# An antibody Fv against a Planctomycetota prevent-host-death protein

The starting design was an antibody Fv that spread its heavy-chain loops and CDR-L3 across a prevent-host-death protein from a Planctomycetota bacterium.

Target: MIQIVLNDEQAKTVASSLKPVQVRDGKGNVLGYIAPLWTEEDIAEARRRLASDQPRYTTAQVLEYLRSLEKK

Starting design: VH: EVQLVESGGGLVQPGGSLRLSCAASGFTYKIAFIHWVRQAPGKGLEWVASIIHGVGVPYYADSVKGRFTISADTSKNTAYLQMNSLRAEDTAVYYCARLDIYSESLVALEYWGQGTLVTVSS VL: DIQMTQSPSSLSASVGDRVTITCRASQSISSDLAWYQQKPGKAPKLLIYSASSLQSGVPSRFSGSRSGTDFTLTISSLQPEDFATYYCQQSYDLLWTFGQGTKVEIK

Predicted structure:
């Protein structure tokens, strides 16, 4: 797997986005897109499921569920 | 450098309304539990409401259901507490606190703001 | 709701004393209990999470333990900066609750 390590500011931009992050070079050419850690579609489904009365969830279960939706 | 800053406290008459804000900065992830915890003068801590920031699912203490509404603006990294039909017993310092999705503390409140005072008095 | 019964409500102690504060949960909460320290005019500070794990930057004289639904915060040798109010808090269910608090005062 080929990896690029982002600086702190770039990493915060990527990690905080719920939408794709466009990548450009210094000349403005689009190189690609970084997918969000959580997609809008997965968040919408999580909202519906967690707002449901059943089943009842613990705090730890909610966090584990949301972590499982992260795109790796 | 992570920070939570509350604002919007003040003096209000019974039956009045206030909106509190909790602005977050410096956090890596948007998804987190944001909590409002209040403390009446000389009293202990009382959990008021929570929202899953980024997701939008709220939870409320019975003492505030129907009067308070917690919400969030993901684009501004800010949570809000709309307080309606305020009563004298709502007088307190209101703290916001955050449990990040990948918190080392697992389910404990690592980050707290400085608090904002709400006084409900004739 | 899960009730957290904290005791004592206050205590007086001297620098160097061993101090023990307890919380009892009204039902099983696993180890989803935290301890906080609060000084006058300041926000609470997390000391212990998951019943017994020490938060980063917290002195090792603080420790936590669990026996069933009984939880204990211990300060092995009280220091001048430890005079404060201490709260337990369960985060097992989504309706979070705090204990009533224990004020630790200088004797």
């Amino acid at each position: 797997m080929i990896q690029i390590v982002l600086n702190d500011e770039q990493a915060k931009t990527v990690a905080s986005s719920l939408k794709p992050v466009q990548v450009r070079d210094g000349k403005g050419n689009v190189l690609g897109y970084i997918a969000p850690l959580w997609t809008e579609e997965d968040i919408a489904e999580a909202r519906r499921r967690l707002a449901s009365d059943q089943p009842r969830y613990t705090t730890a279960q909610v966090l584990e569920y949301l972590r499982s939706l992260e795109k790796k | 450098e992570v920070q939570l800053v509350e604002s919007g406290g003040g003096l209000v008459q019974p039956g009045g309304s206030l909106r509190l804000s909790c602005a977050a900065s410096g956090f890596t992830y948007k998804i987190a539990f944001i909590h409002w915890v209040r403390q009446a003068p000389g009293k202990g801590l009382e959990w008021v409401a929570s929202i899953i920031h980024g997701v939008g699912v709220p939870y409320y203490a019975d003492s505030v259901k129907g009067r308070f509404t917690i919400s969030a603006d993901t684009s501004k990294n800010t949570a809000y507490l709309q307080m309606n039909s305020l009563r004298a017993e709502d007088t307190a310092v209101y703290y916001c606190a955050r449990l990040d999705i990948y918190s080392e503390s697992l389910v404990a409140l690592e980050y707290w703001g400085q608090g904002t005072l709400v006084t409900v008095s004739s | 709701d899960i009730q957290m019964t904290q005791s004592p409500s206050s205590l007086s102690a001297s620098v160097g004393d061993r101090v023990t504060i307890t919380c009892r949960a009204s039902q099983s909460i696993s180890s989803d209990l935290a301890w906080y320290q609060q000084k006058p005019g300041k926000a609470p500070k997390l000391l212990i999470y998951s019943a017994s794990s020490l938060q980063s930057g917290v002195p090792s004289r603080f420790s936590g333990s669990r026996s069933g639904t009984d939880f204990t915060l211990t300060i092995s040798s009280l220091q001048p900066e430890d005079f404060a109010t201490y709260y337990c808090q369960q985060s097992y269910d989504l309706l979070w609750t705090f204990g009533q608090g224990t004020k630790v005062e200088i004797k």

Numbering runs sequentially along each chain. All structures and binding effects here were inferred by computation, not observed.

CDR-H1 lay against the target's Ala15, Ser16, Leu37 and Trp38, and CDR-H2 covered Arg47 and Leu50. CDR-H3 followed the target helix from Thr59 to Arg67, also reaching Trp38 and Glu70, while CDR-L3 hydrogen-bonded to Thr59. Each candidate was made from the running best and compared with it.

## CDR-H1 and the edge of CDR-L3

Heavy-chain K30S was predicted to stabilize the complex. Lys30 had only leaned on the target's Ser16, whereas serine hydrogen-bonded to its backbone, so a short polar side chain seemed to suit the spot. Heavy-chain Val55 also picked up the target's Ala46, and heavy-chain framework residue Thr74 reached Leu18. This became the running best.

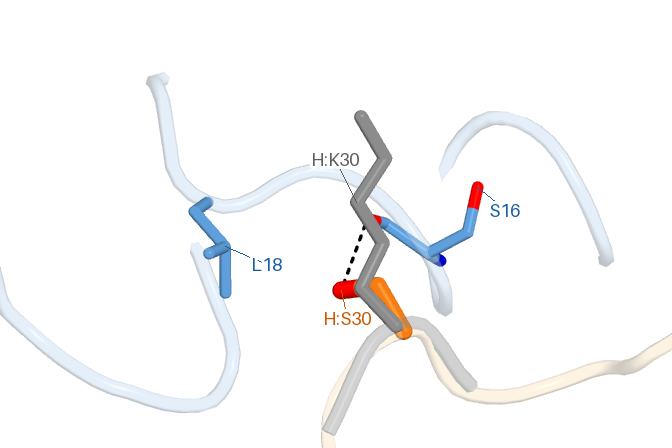
Heavy-chain K30S beside target Ser16 and Leu18, with the old side chain gray, the new one orange and target residues blue. Throughout, dashed lines are the polar contacts of just the one model drawn; some don't hold up in repeat predictions, and the text doesn't count them.

The light-chain D93E variant was predicted to bind about equally well. Asp93 had made a backbone hydrogen bond to the target's Thr59, which the longer glutamate only grazed. Heavy-chain Ile31 meanwhile gained the target's Leu18, perhaps compensating. The swap was not kept.

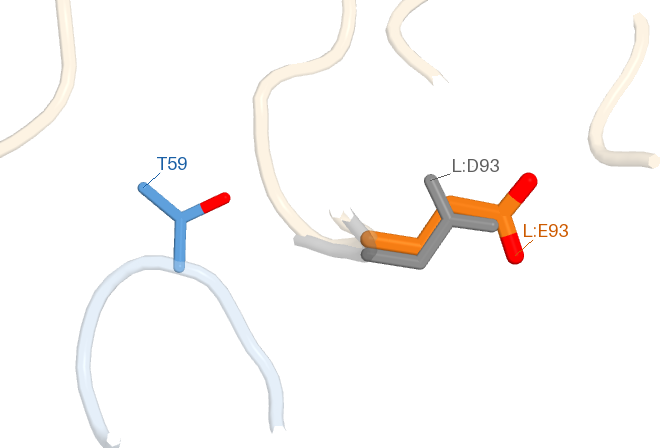
Light-chain D93E near target Thr59.

The sequence containing heavy-chain I31V was predicted to bind far more loosely. Ile31 had rested on the target's Trp38, and with valine the complex could not be placed reliably. Losing a single carbon may have left a hydrophobic space underfilled, though there was no dependable structure to confirm it. Ile31 stayed.

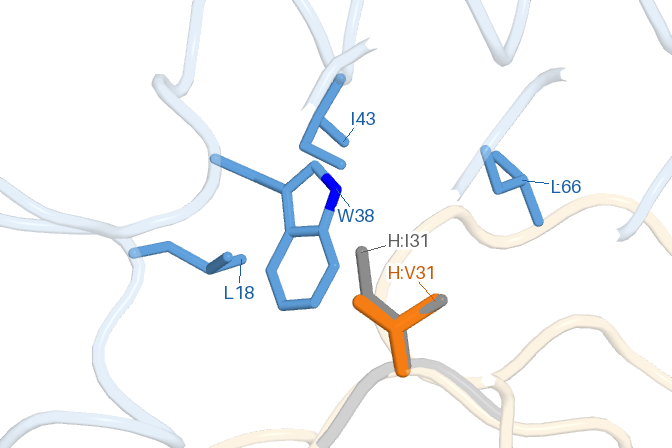
Heavy-chain I31V with target Leu18, Trp38, Ile43 and Leu66.

## Aromatic positions around the interface

With heavy-chain F27W+Y102L, predicted recognition deteriorated sharply. Phe27 had no consistent contact with the target, while Tyr102 had lain against its Trp38 and Arg67 and hydrogen-bonded to Glu70. Leucine cannot make that bond, but the bulkier Trp27 might also have disturbed CDR-H1. No trustworthy pose emerged, and both swaps were dropped.

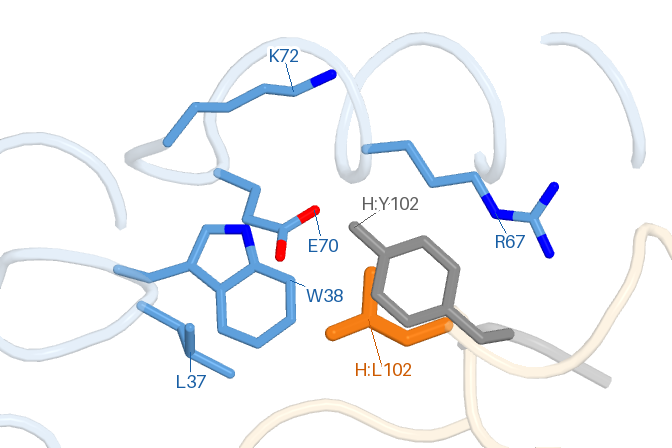
Heavy-chain Y102L with target Leu37, Trp38, Arg67, Glu70 and Lys72.

Once heavy-chain T28Y + light-chain Y92F were made, the binder was expected to grip more tightly than the running best. Tyr28 kept threonine's backbone-to-backbone bond with the target's Ser16 and laid its ring across Ala11, Lys12 and Ala15, where small side chains and lysine's aliphatic stem offer a nonpolar surface. Phe92 preserved tyrosine's contact with the target's Thr58 and backbone bond to Thr59, and heavy-chain Ile31 gained Leu18. The ring at 28 was the more visible change, but neither swap was tested alone. Both were carried forward.

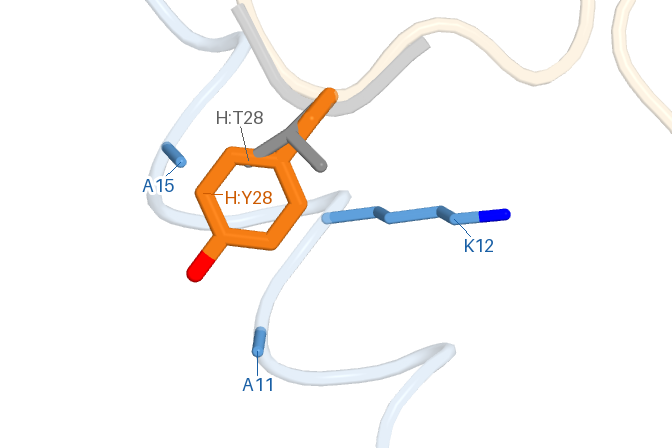
Heavy-chain T28Y with target Ala11, Lys12 and Ala15.

Heavy-chain Y59S+L106F left the predicted stability essentially unchanged. Tyr59 had only brushed the target's Leu50, and serine made no lasting contact. Leu106 had skimmed the target's Leu63 and Arg67, while phenylalanine settled against Ala60. Heavy-chain Ile52 gained the target's Leu66, but light-chain Leu94 lost Thr58. These peripheral trades apparently canceled, and the running best stood.

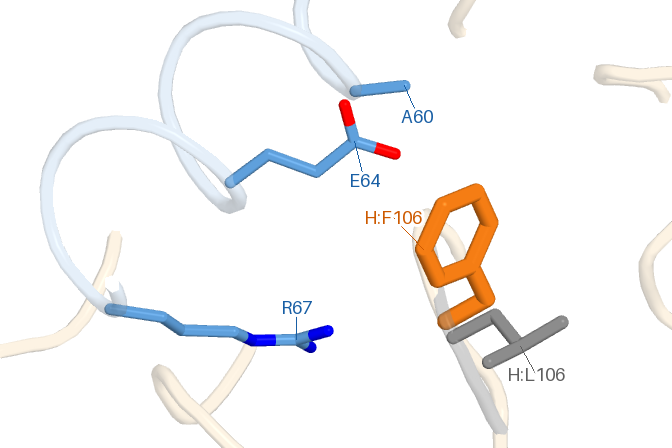
Heavy-chain L106F with target Ala60, Glu64 and Arg67.

The heavy-chain Y28T+S30K variant was computed to bind much worse. Restoring both original residues left position 28 with only glancing contact at the target's Lys12, Ala15 and Ser16, and removed position 30's hydrogen bond to Ser16. Heavy-chain Gly26 also lost its backbone bond to the target's Lys12, and heavy-chain Thr74 left Leu18. Tyr28 and Ser30 together appeared to fasten this end of the interface, and they stayed.

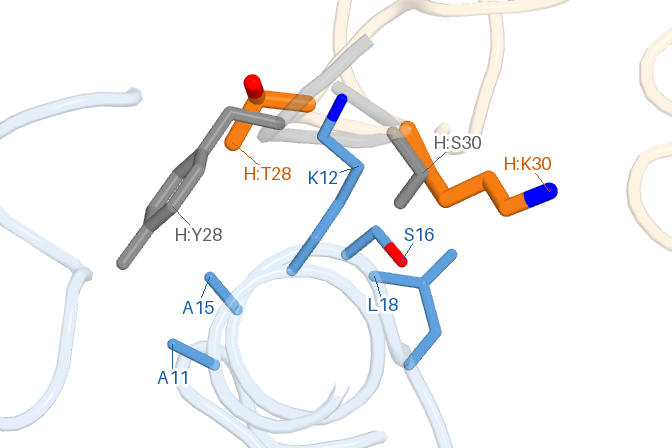
Heavy-chain Y28T+S30K with target Ala11, Lys12, Ala15, Ser16 and Leu18.

The sequence containing heavy-chain F33L+Y102W was predicted to bind more loosely. Phe33 had pressed against the target's Val62 and Leu63, whereas the smaller leucine hardly reached Thr59 and Leu63. Trp102 retained the target's Arg67 and the bond to Glu70 but no longer covered Trp38. Heavy-chain Val107 and light-chain Leu94 also lost contacts in the Thr58 to Val62 stretch. Either swap could have contributed, and neither was kept.

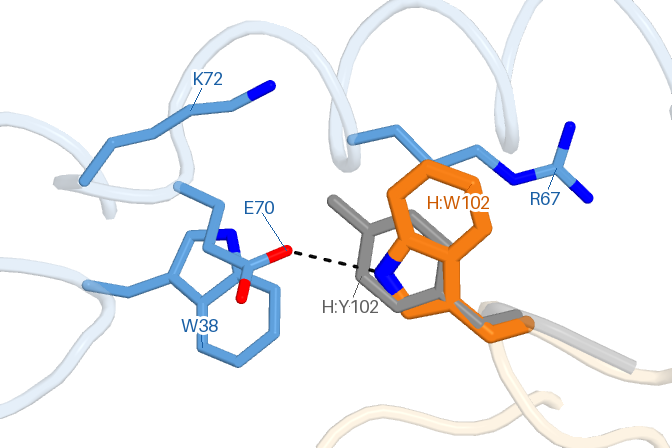
Heavy-chain Y102W with target Trp38, Arg67, Glu70 and Lys72.

## CDR-L3 at Thr59, with nearby heavy-chain loops

With heavy-chain L109F + light-chain D93S, predicted recognition improved greatly. The contacts did not explain it: neither residue at 109 engaged the target consistently, and Ser93 made the same backbone bond to the target's Thr59 as aspartate. Phe109 might have supported CDR-H3 from within, or losing the charge at 93 might have helped. The pair became part of the running best.

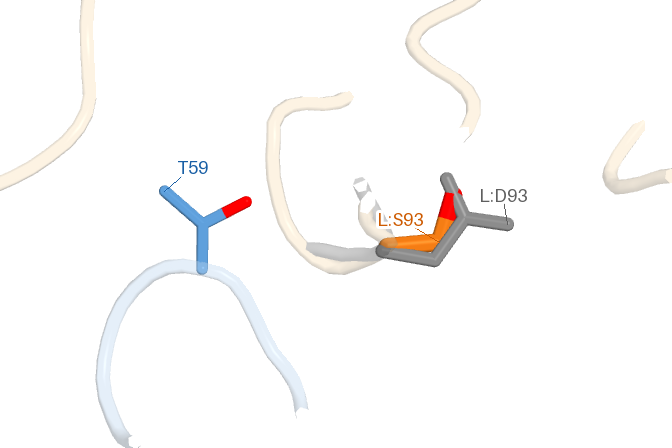
Light-chain D93S beside target Thr59.

Once heavy-chain G54T + light-chain S93I were made, the expected grip was looser. Gly54 had been at the fringe of the target's Leu18 and Ile43; threonine contacted Leu18 and made a backbone bond to Arg47. However, heavy-chain Ile31 lost Leu18, and heavy-chain Tyr28 and Ser30 lost their bonds to Ser16, suggesting that the added side chain displaced CDR-H1. Ile93 also gave up serine's backbone bond to the target's Thr59, although light-chain Phe92 gained one. The pair was discarded.

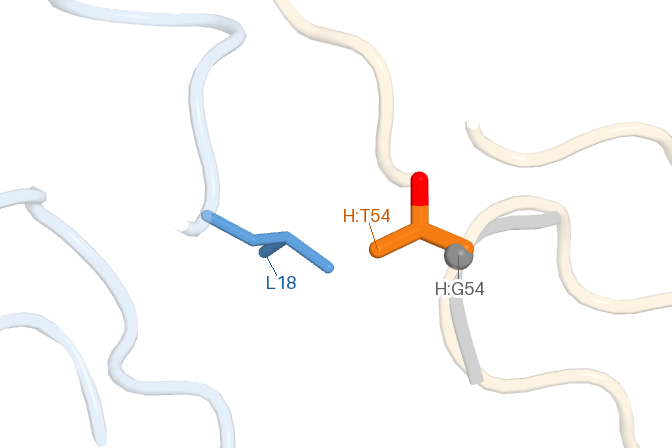
Heavy-chain G54T beside target Leu18.

Light-chain S91F strongly destabilized the modelled complex. The backbone bond from position 91 to the target's Thr59 survived, but heavy-chain Phe33, Leu99 and Val107 lost the target's Thr59, Leu63 and Ala60, respectively. The ring added no target contact and plausibly crowded the junction between the antibody chains, disturbing their shared hold on the helix. Ser91 stayed.

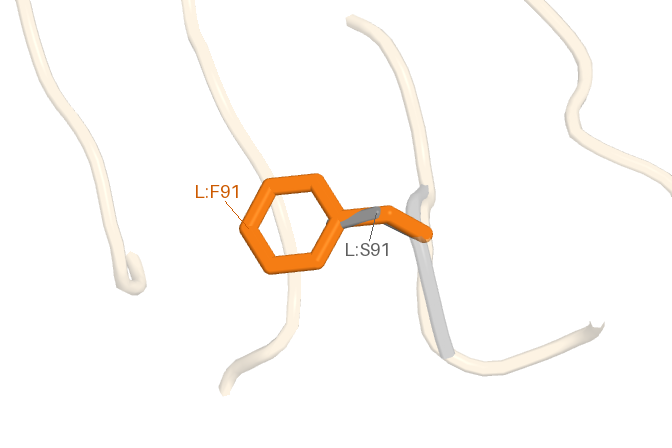
Light-chain S91F, with no target residue close enough to be drawn.

The heavy-chain Y28L + light-chain S91A variant was predicted to bind worse. Leu28 touched the same target residues as tyrosine and kept the backbone bond to Ser16, and Ala91 kept its bond to Thr59. Heavy-chain Phe33 lost the target's Thr59, while light-chain Phe92 gained a bond to it. Such similar contacts explained little, though the flat ring at 28 or the hydroxyl at 91 may have mattered. Neither swap was kept.

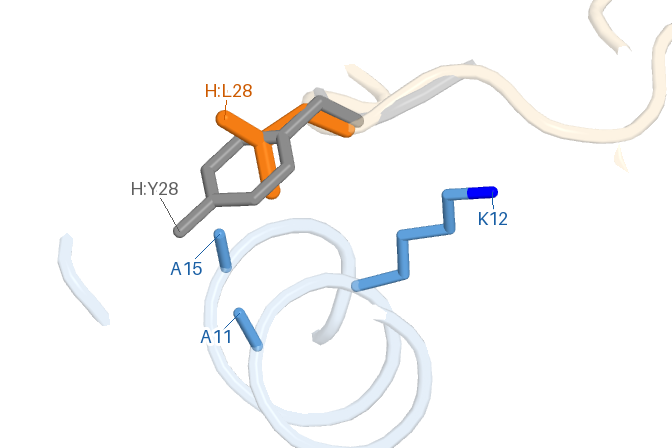
Heavy-chain Y28L with target Ala11, Lys12 and Ala15.

## The central surface and its borders

The sequence containing heavy-chain V55D was predicted to bind much more loosely. Val55 had nestled against the target's Ala46 and Arg47, and the variant gave no credible pose. An aspartate near an arginine can look attractive, but with the target's Ile43 and Leu66 nearby, the likelier effect was a charge buried in greasy surroundings. Val55 stayed.

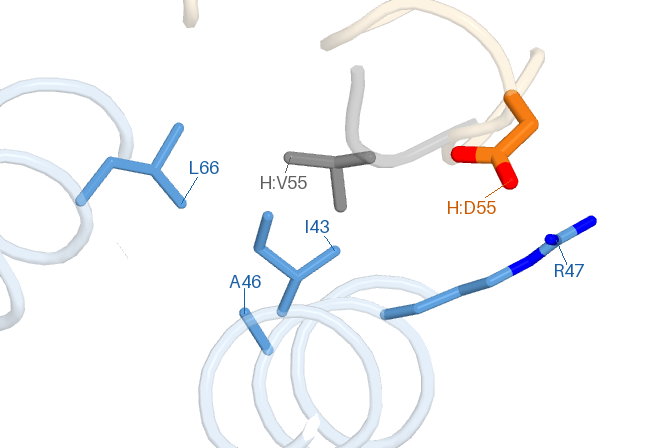
Heavy-chain V55D laid onto the earlier design's pose, with target Ile43, Ala46, Arg47 and Leu66.

With heavy-chain I31T+I101Y, predicted recognition fell steeply. The smaller, more polar Thr31 lost isoleucine's hold on the target's Leu18 and Trp38. Tyr101 kept the target's Leu66 and Arg67 and added hydrogen bonds to Glu70 and the Arg67 backbone, but it too let go of Trp38. Heavy-chain Gly26 and Tyr28 also slipped off the target's Lys12. The new polar contacts apparently could not replace what was lost, and the pair was dropped.

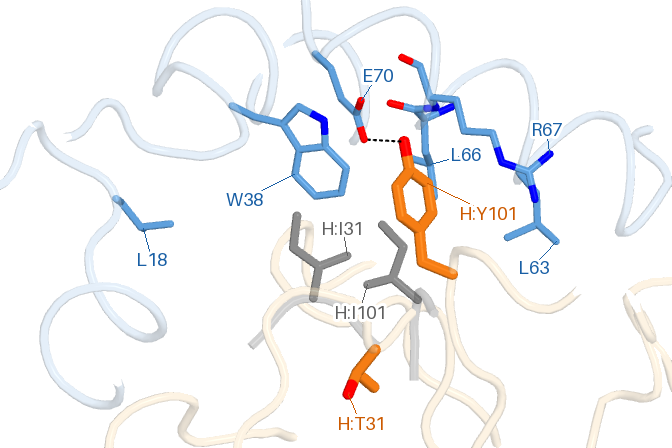
Heavy-chain I31T+I101Y with target Leu18, Trp38, Leu63, Leu66, Arg67 and Glu70.

Once heavy-chain S30L+V107L were made, the binder was expected to grip more loosely than the running best. Leu30 touched the target's Ser16 and Leu18 but could not make serine's hydrogen bond, and heavy-chain Ile31 lost Leu18. Leu107 contacted the target's Thr59 and Ala60 as valine had, yet heavy-chain Phe33 lost Thr59 and light-chain Trp96 lost its bond to it. Extra bulk may have pushed neighbors aside at either site. Neither swap was carried forward.

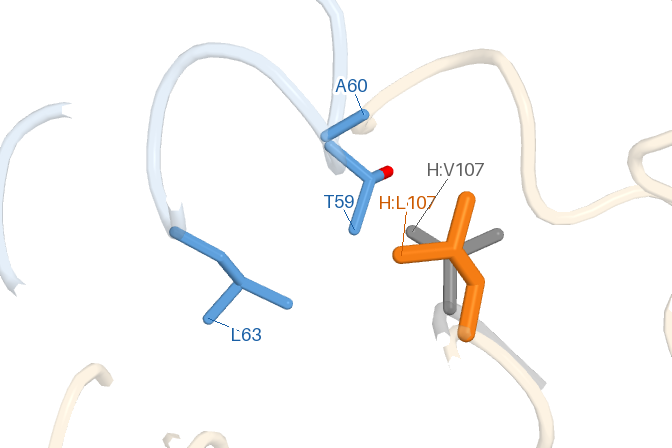
Heavy-chain V107L with target Thr59, Ala60 and Leu63.

Heavy-chain I31Y + light-chain L94M markedly destabilized the predicted complex. Tyr31 kept the target's Leu18 and Trp38, added Leu37, and hydrogen-bonded to the backbone of Leu37 and Trp38. Met94 kept the target's Thr59 and Val62 but traded Tyr57 and Thr58 for Pro55. Meanwhile heavy-chain Tyr29, Phe33 and Leu99 lost the target's Trp38, Thr59 and Leu63, respectively. Local gains seemed to come at the expense of the overall fit, and the running best stood.

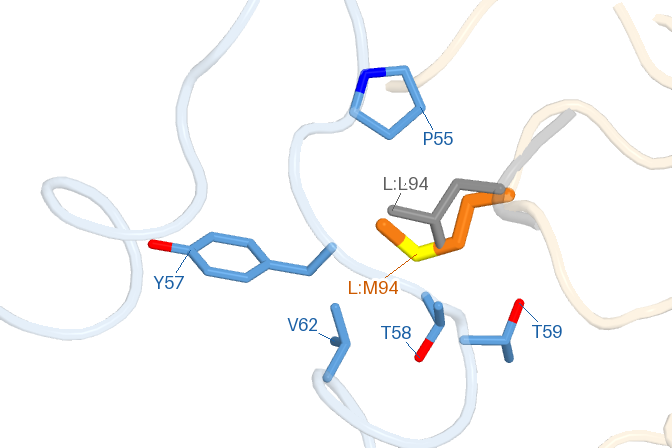
Light-chain L94M with target Pro55, Tyr57, Thr58, Thr59 and Val62.

The heavy-chain Y102W variant was expected to bind worse. As in its earlier pairing, tryptophan kept the target's Arg67 and the bond to Glu70 but lost Trp38. With no other swap involved, this suggested that tyrosine's shape was better at bridging Trp38 and Glu70. Tyr102 stayed.

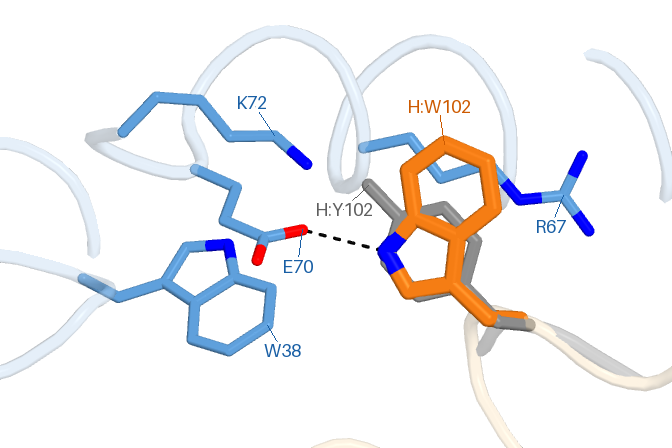
Heavy-chain Y102W with target Trp38, Arg67, Glu70 and Lys72.

## The resulting design and the surface it recognizes

The best design carried heavy-chain T28Y+K30S+L109F and light-chain Y92F+D93S. It was predicted to bind far better than the start, with a confidently modelled interface.

Final design: VH: EVQLVESGGGLVQPGGSLRLSCAASGFYYSIAFIHWVRQAPGKGLEWVASIIHGVGVPYYADSVKGRFTISADTSKNTAYLQMNSLRAEDTAVYYCARLDIYSESLVAFEYWGQGTLVTVSS VL: DIQMTQSPSSLSASVGDRVTITCRASQSISSDLAWYQQKPGKAPKLLIYSASSLQSGVPSRFSGSRSGTDFTLTISSLQPEDFATYYCQQSFSLLWTFGQGTKVEIK

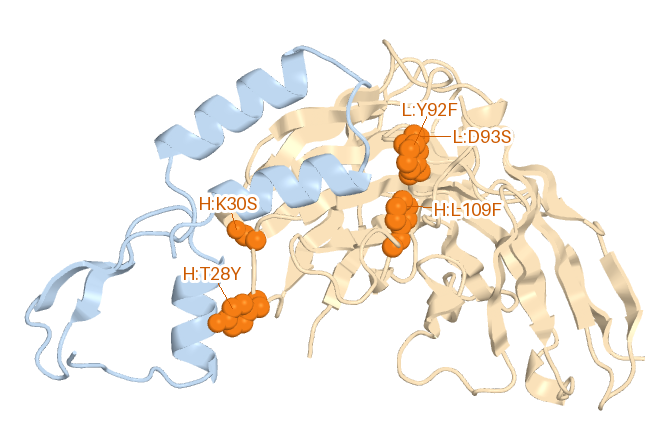
The whole final complex, with the target pale blue, the binder pale orange and side chains that differ from the start as orange spheres.

Along the target's Ala11 to Ser16 helix, the predictions favored a flat aromatic at heavy-chain 28 and a small hydrogen-bonding residue at heavy-chain 30. Around the target's Trp38, they favored heavy-chain Tyr29, Ile31, Ile101 and Tyr102, with the last also bonding to Glu70. Every candidate that replaced Ile31 was predicted to do far worse, though only valine was tried alone. The target's Ala46 and Arg47 suited a compact nonpolar residue at heavy-chain 55.

At the target's Thr59 and the helix following it, the favored arrangement combined CDR-L3 backbone bonds and light-chain Trp96 with hydrophobic cover from heavy-chain Phe33, Leu99 and Val107 and light-chain Leu94. Light-chain 91 did best as serine. Light-chain Ser93 and heavy-chain Phe109 were favored as a pair, for reasons that remained unclear.

The predictions argued against aspartate at heavy-chain 55, a bulky ring at light-chain 91, and swaps that bought new contacts by loosening the hold on the target's Ser16, Trp38 or Thr59 helix.